# Successive substitutions in a minibinder against a lipocalin-like protein

The target is a lipocalin-like domain-containing protein from Cytophagia.

Target sequence: MVKWQLIEMAGNMSDVPPQKGEDMSWQEYYTLQPDSTFTKVRKTDKKMVASGRYAFVKIEDEQYVEFTYDSPNEIIGSCYAEAKETLRLVNGKMFGTWQACDGPGLTYERVTVNCEE

Starting binder sequence: QRVPSLEELEGMSDSELLRLSIRMARRLARGRMSLESPEIREFMEFARSNPEFERMLFRFVREERARNQ

All structures and binding outcomes described here are computed predictions, and none has been measured.

## Round 1: p.Leu18Val and p.Ile22Arg

With p.Leu18Val and p.Ile22Arg in helix 2, the binder is predicted to bind far worse, so the starting design remains the parent sequence. Binder Leu18 originally rests against target Tyr80 and Thr86, and binder Ile22 against target Ile59 and Tyr64. The variant cannot be placed reliably on the target. Shortening one hydrophobic side chain and making its neighbour charged plausibly spoils a largely nonpolar fit.

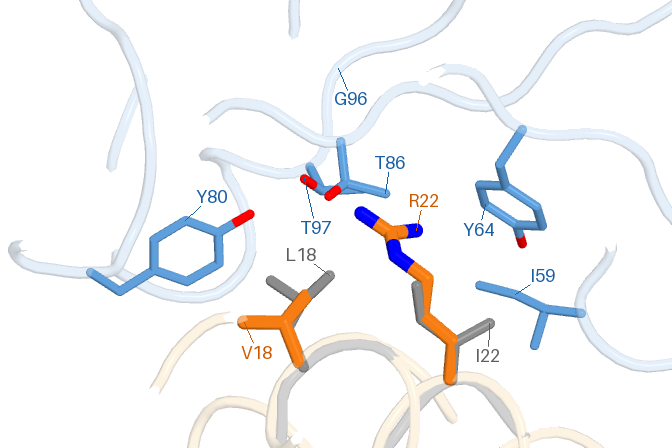
Binder p.Leu18Val and p.Ile22Arg, overlaid on the earlier pose, with old side chains in gray, new ones in orange and target residues, including Ile59, Tyr64, Tyr80 and Thr86, in blue. The close-ups each come from a single predicted structure, whose polar contacts are dashed; some don't hold up in repeat predictions, and the text doesn't count them.

## Round 2: p.Asp14Gly

The helix 2 substitution p.Asp14Gly is predicted to bind better and enters the parent sequence. Aspartate lies against target Tyr80, whereas glycine only grazes target Tyr80 and Glu82. Binder Met56 now meets that tyrosine, and binder Ser15 leaves it. Removing a negative charge near the target's glutamate may account for the gain.

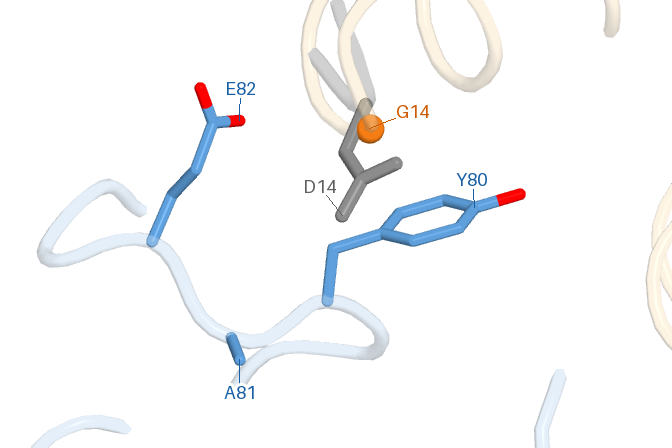
Binder p.Asp14Gly beside target Tyr80, Ala81 and Glu82.

## Round 3: p.Ser13Pro and p.Arg59Met

Combining p.Ser13Pro in a loop with p.Arg59Met in helix 4 gives a variant predicted to bind worse, which is set aside. Either residue at binder position 13 merely brushes target Glu82. Methionine keeps the arginine's contact with target Ala100 but loses target Gln99, including a hydrogen bond to its backbone. That loss or a stiffer loop could be responsible.

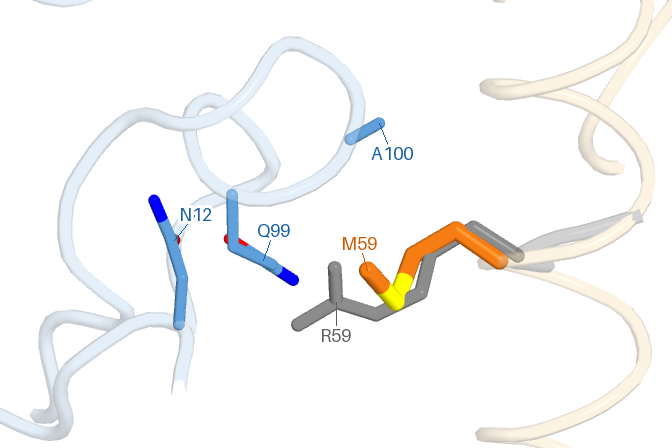
Binder p.Arg59Met with target Asn12, Gln99 and Ala100.

## Round 4: p.Ser49Glu

Predicted binding is essentially unchanged by p.Ser49Glu in helix 3, and the parent sequence stands. Neither side chain makes a lasting contact with the target, which probably explains why the added charge matters little.

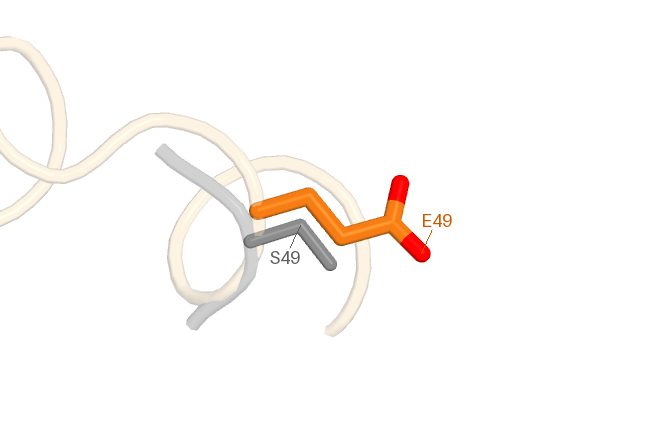
Binder p.Ser49Glu, with no target residue near enough to be drawn.

## Round 5: p.Arg67Glu

A binder carrying p.Arg67Glu in helix 4 is predicted to bind about as well as the parent sequence and is not adopted. The original arginine lies against the similarly charged target Arg88, with which glutamate forms a salt bridge. However, binder Arg26 now sits near target Arg88, so one repulsion may simply replace another.

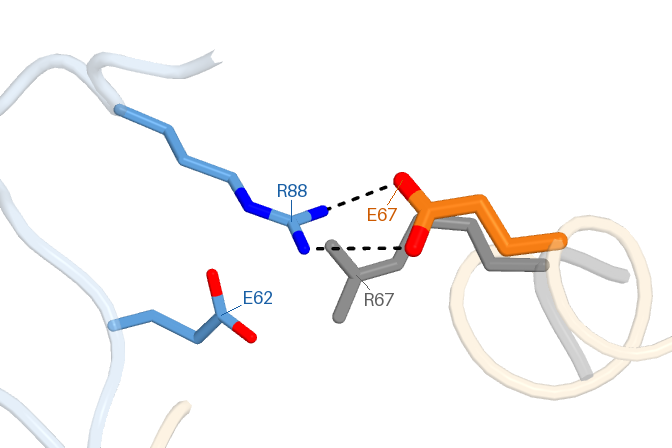
Binder p.Arg67Glu with target Glu62 and Arg88.

## Round 6: p.Leu18Phe

Introducing p.Leu18Phe into helix 2 yields a design predicted to bind far worse, and the parent sequence is retained. Leucine only skims target Tyr80, Thr86 and Thr97, while the larger ring presses against these and target Cys79. Target Tyr80 also regains binder Ser15 and loses binder Met56. These contacts do not readily explain so large a decline.

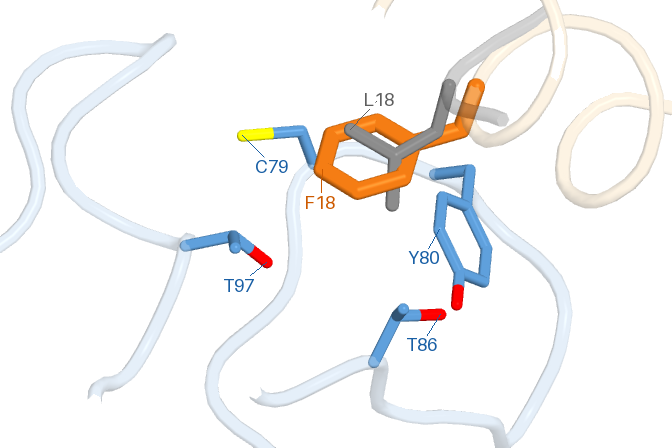
Binder p.Leu18Phe among target Cys79, Tyr80, Thr86 and Thr97.

## Round 7: p.Arg26Leu and p.Phe60Leu

Together, p.Arg26Leu in helix 2 and p.Phe60Leu in helix 4 are predicted to bind better, and both join the parent sequence. Binder Arg26 forms a salt bridge with target Glu62 and hydrogen bonds to target Tyr64 and the Ile59 backbone. Leucine gives these up and nestles against target Ile59, Glu60 and Glu62. Binder Leu60 keeps target Ala100 but loses target Thr97.

Nearby, binder Arg23 gains contact with target Ile59 and a salt bridge to target Glu60, while binder Arg30 settles against target Glu62. A nonpolar residue at position 26 may let these arginines engage the acidic stretch better, although neither substitution is tested alone.

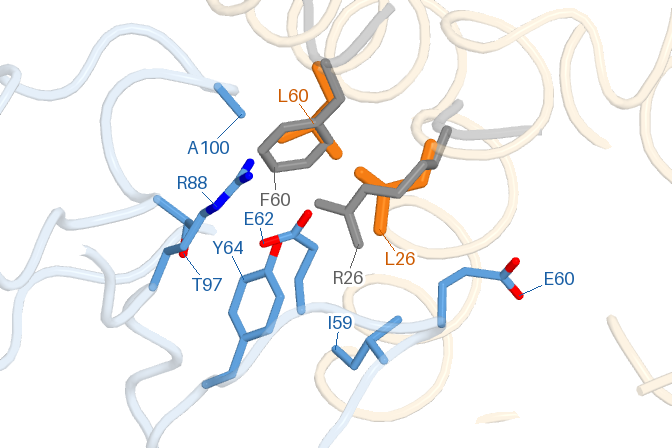
Binder p.Arg26Leu and p.Phe60Leu with target residues including Ile59, Glu60, Glu62, Thr97 and Ala100.

## Round 8: p.Arg19Glu

The charge reversal p.Arg19Glu in helix 2 leaves predicted binding about the same and is not kept. Contact with target Ile59 persists, but a salt bridge to target Glu66 becomes a pairing of like charges. Binder Arg30 also trades its bridge to target Asp61 for a hydrogen bond to the target's Glu60 backbone. The bridge from position 19 therefore seems to contribute little.

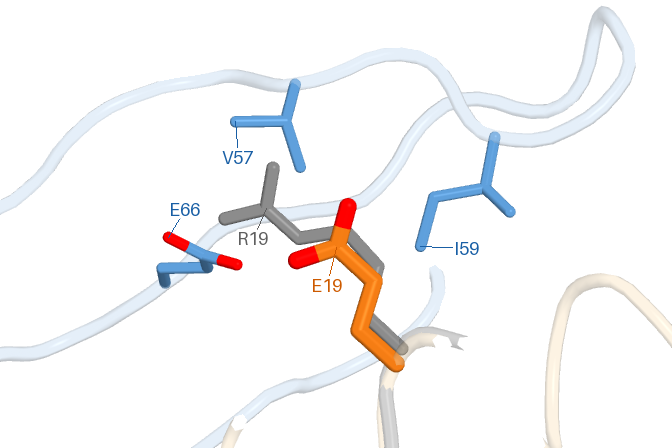
Binder p.Arg19Glu near target Val57, Ile59 and Glu66.

## Round 9: p.Ser15Ile and p.Glu64Arg

When p.Ser15Ile in helix 2 accompanies p.Glu64Arg in helix 4, the design is predicted to bind far worse and is dropped. Isoleucine touches target Tyr80 and keeps the backbone hydrogen bond to target Glu82, but cannot make serine's side-chain bond. Binder Glu64 pairs with target Arg88, whereas arginine brings a like charge there while bonding to target Glu62 and Tyr64. Helix 2 also loses contacts with target Ile59 and Glu60, suggesting a wider disturbance that either substitution could cause.

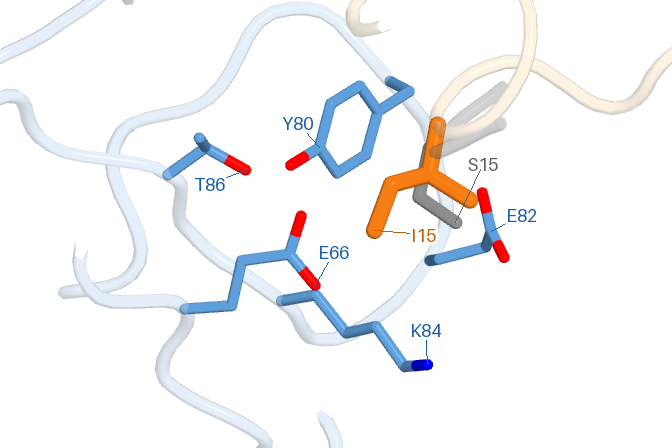
Binder p.Ser15Ile with target residues including Tyr80, Glu82 and Lys84.

## Round 10: p.Leu18Tyr and p.Arg19His

The adjacent helix 2 substitutions p.Leu18Tyr and p.Arg19His are predicted to bind worse and are not carried forward. Tyrosine extends leucine's contact with target Tyr80 to target Cys79, Thr86 and Thr97, hydrogen bonding to the last. Histidine replaces the salt bridge to target Glu66 with hydrogen bonds to target Glu66 and Thr86. The new bonds may not repay the cost of taking polar groups out of water.

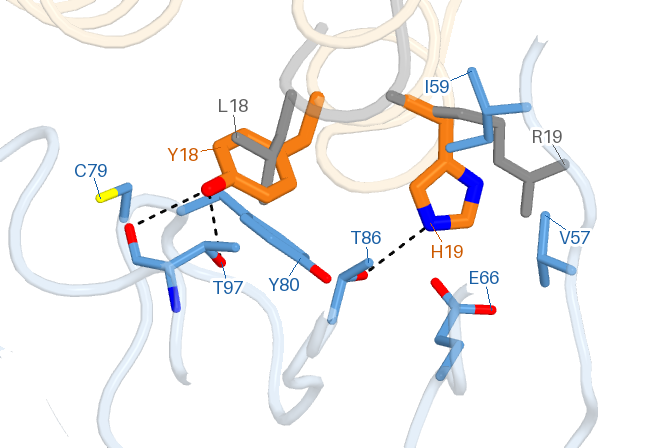
Binder p.Leu18Tyr and p.Arg19His with target residues including Glu66, Tyr80, Thr86 and Thr97.

## Round 11: p.Ser13Tyr and p.Arg30Lys

Pairing the loop substitution p.Ser13Tyr with p.Arg30Lys in helix 2 makes predicted binding far worse, so neither is kept. Tyrosine loses serine's faint contact with target Glu82. Lysine preserves the salt bridge to target Glu62 and bonds to the target's Glu60 backbone, but no longer bridges to target Asp61. Despite new contacts from helix 4, binder Gly14 loses its backbone bond to target Glu82, and binder Arg19 leaves target Ile59. Helix 2 may thus be loosened at both ends.

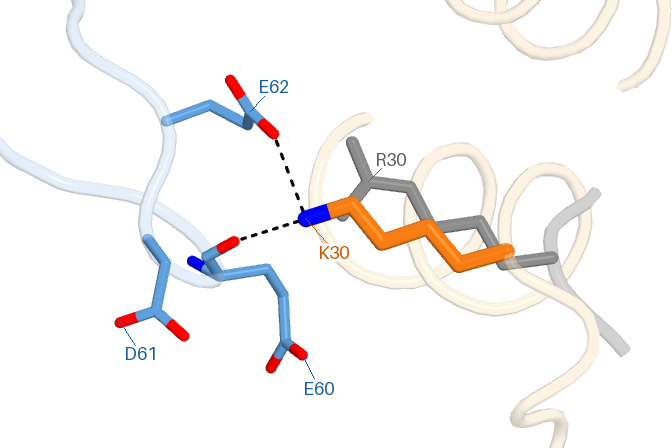
Binder p.Arg30Lys beside target Glu60, Asp61 and Glu62.

## Round 12: p.Gly14Asp and p.Glu63Phe

A variant with p.Gly14Asp in helix 2 and p.Glu63Phe in helix 4 is predicted to bind worse, leaving the parent sequence in place. Aspartate forfeits glycine's backbone hydrogen bond to target Glu82 and puts a like charge beside it. Phenylalanine leans on target Gln99 and Ala100 but lacks glutamate's hydrogen bond to the former. A penalty for aspartate would agree with round 2, although phenylalanine may contribute.

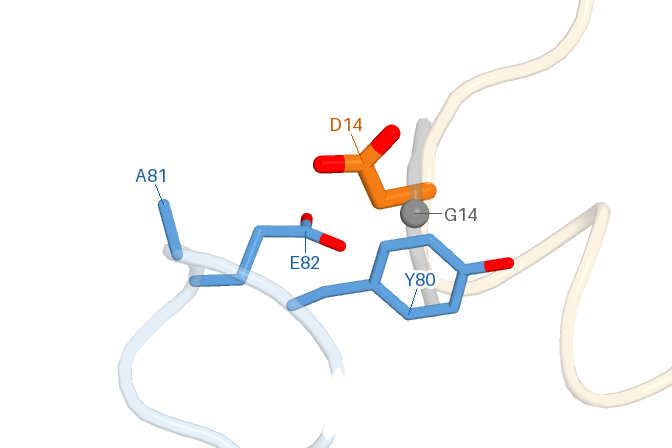
Binder p.Gly14Asp beside target Tyr80, Ala81 and Glu82.

## Round 13: p.Arg23Tyr and p.Leu60Tyr

With p.Arg23Tyr in helix 2 and p.Leu60Tyr in helix 4, the design is predicted to bind far worse and is discarded. Binder Tyr23 still touches target Ile59 and Glu60, without arginine's salt bridge. Binder Tyr60 reaches beyond target Ala100 to bond with the target's Thr97 backbone. Meanwhile, binder Glu63 loses its close fit against target Gln99, and binder Glu64 its bridge to target Arg88, hinting that the added bulk shifts helix 4.

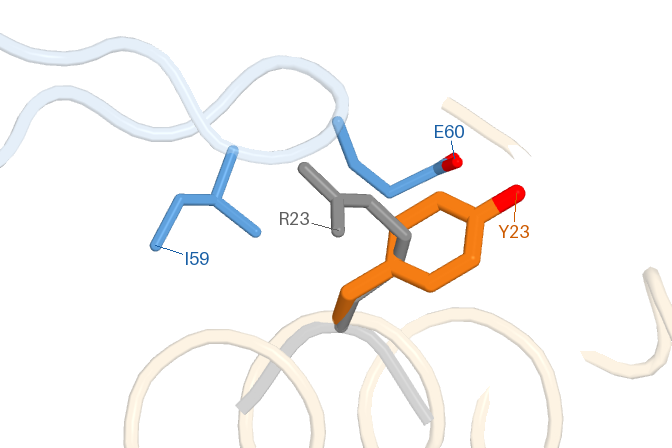
Binder p.Arg23Tyr with target Ile59 and Glu60.

## Round 14: p.Ser15Pro and p.Arg23Tyr

In helix 2, p.Ser15Pro and p.Arg23Tyr make no clear difference to predicted binding and are not retained. Proline exchanges serine's hydrogen bonds to target Glu82 for close contact with target Glu82 and Lys84. Tyrosine again removes the bridge to target Glu60. Unless the effects cancel, these polar bonds appear dispensable, which makes binder Tyr60 the likelier problem in round 13.

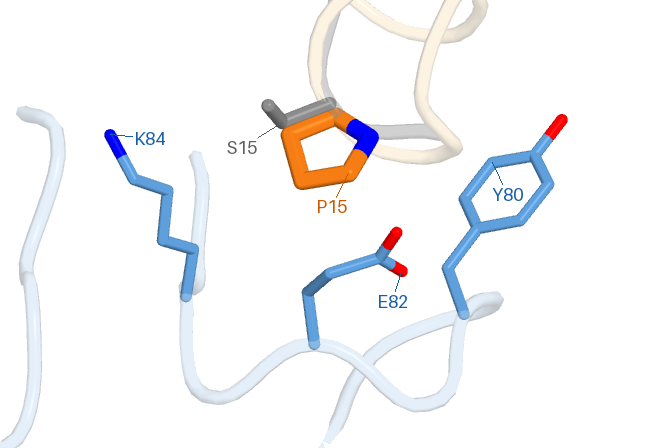
Binder p.Ser15Pro near target Tyr80, Glu82 and Lys84.

## Round 15: p.Leu18Met and p.Ile22Met

Placing p.Leu18Met and p.Ile22Met in helix 2 produces a binder predicted to bind far worse, and the parent sequence stays. Both methionines keep the earlier contacts, with Met18 adding target Thr97 and Met22 adding target Thr86, but binder Gly14 loses its backbone bond to target Glu82. Hydrophobicity alone seems insufficient, perhaps because flexible chains seat the helix less precisely.

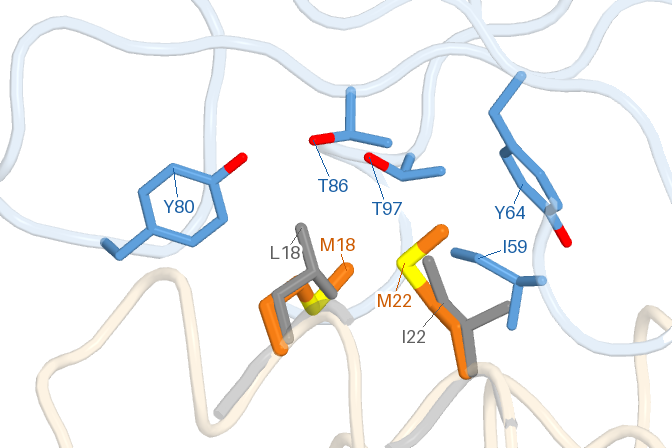
Binder p.Leu18Met and p.Ile22Met with target Ile59, Tyr64, Tyr80, Thr86 and Thr97.

## Round 16: p.Arg32His

After the loop substitution p.Arg32His, predicted binding is much as before, and the change is not adopted. Arginine's marginal contact with target Glu60 disappears, and binder Arg30 fits less closely against target Glu62. The position is probably too peripheral to matter much.

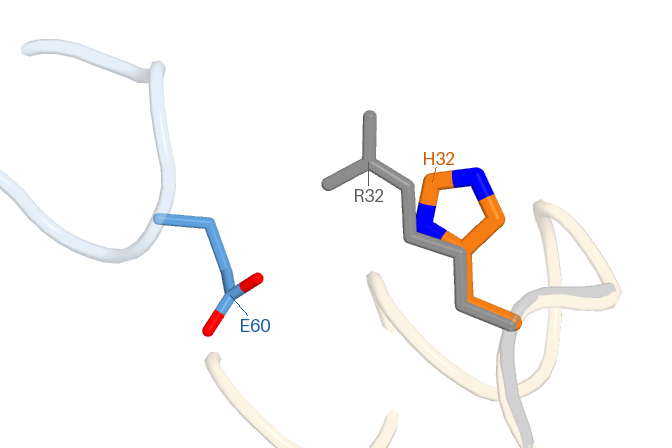
Binder p.Arg32His with target Glu60.

## Round 17: p.Arg30Met and p.Arg32Leu

The combination of p.Arg30Met in helix 2 and p.Arg32Leu in the following loop is predicted to bind worse and is set aside. Binder Arg30 forms salt bridges with target Asp61 and Glu62, whereas methionine only grazes target Glu60. Position 32 remains marginal, so the lost bridges are the more likely cause.

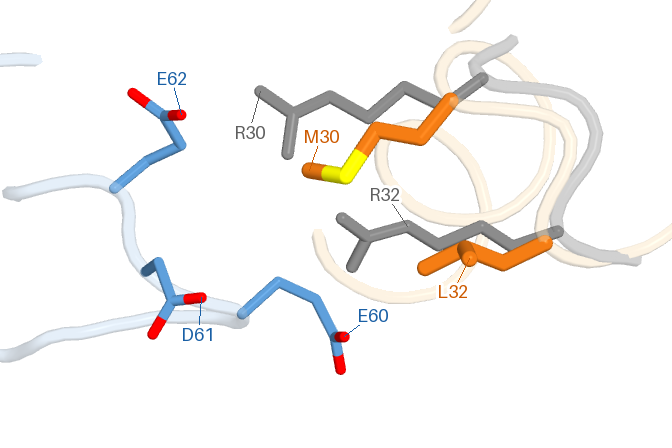
Binder p.Arg30Met and p.Arg32Leu near target Glu60, Asp61 and Glu62.

## Round 18: p.Leu18Phe and p.Leu26Met

Carrying p.Leu18Phe and p.Leu26Met in helix 2, the design is predicted to bind better and becomes the parent sequence. Phenylalanine extends leucine's contact with target Tyr80 to target Cys79, Thr86, Thr97 and Ala100. Methionine keeps target Ile59, Glu60 and Glu62 and adds target Tyr64. Binder Arg55 gains a salt bridge to target Asp102, while binder Arg30 eases away from target Glu62.

Phenylalanine alone is strongly disfavoured in round 6, where the binder has Arg26 and Phe60. Its value thus seems to depend on context. The smaller binder Leu60 may leave room for the ring, or binder Met26 may supply the gain.

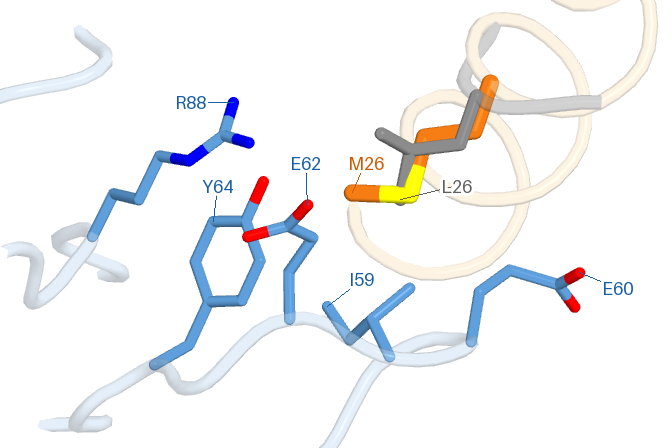
Binder p.Leu26Met with target Ile59, Glu60, Glu62, Tyr64 and Arg88.

## What the predictions favour

The best design comes from round 18. It differs from the start by p.Asp14Gly, p.Leu18Phe, p.Arg26Met and p.Phe60Leu, and is predicted to bind far better, with a confidently modelled interface.

Final binder sequence: QRVPSLEELEGMSGSELFRLSIRMAMRLARGRMSLESPEIREFMEFARSNPEFERMLFRLVREERARNQ

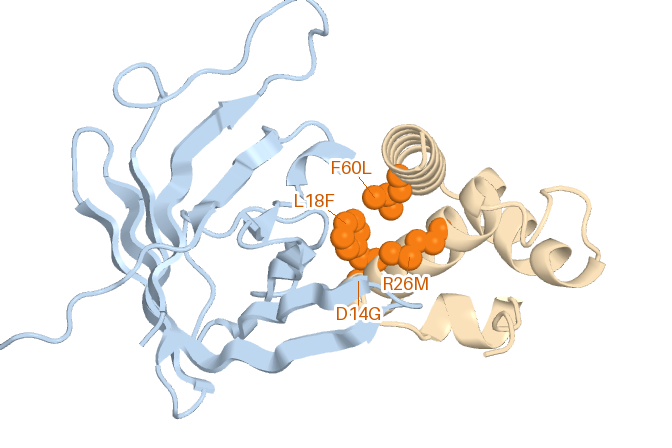
The final complex, with the target in pale blue, the binder in pale orange and side chains that differ from the start as orange spheres.

The predictions favour a nonpolar ridge on binder helix 2, with Ile22 and Met26 against target Ile59 and Tyr64, and position 18 beside target Tyr80. Leucine serves at 18, while phenylalanine is favoured only alongside binder Met26 and Leu60. At one end of the helix, glycine at 14 suits the approach to target Glu82. At the other, arginine at 30 suits target Asp61 and Glu62. Binder helix 4 supplies Met56 and Leu60 against target Ala100, Glu63 bonded to target Gln99, and Glu64 paired with target Arg88.

The predictions disfavour aspartate at binder position 14. They also argue against replacing binder Ile22 or Arg30, and against tyrosine at 60 or arginine at 64, although that evidence comes from paired substitutions. Binder positions 19, 32, 49 and 67 tolerate the single substitutions tried. Added contacts alone are a poor guide to predicted binding, which appears to depend more on how neighbouring side chains fit the target together.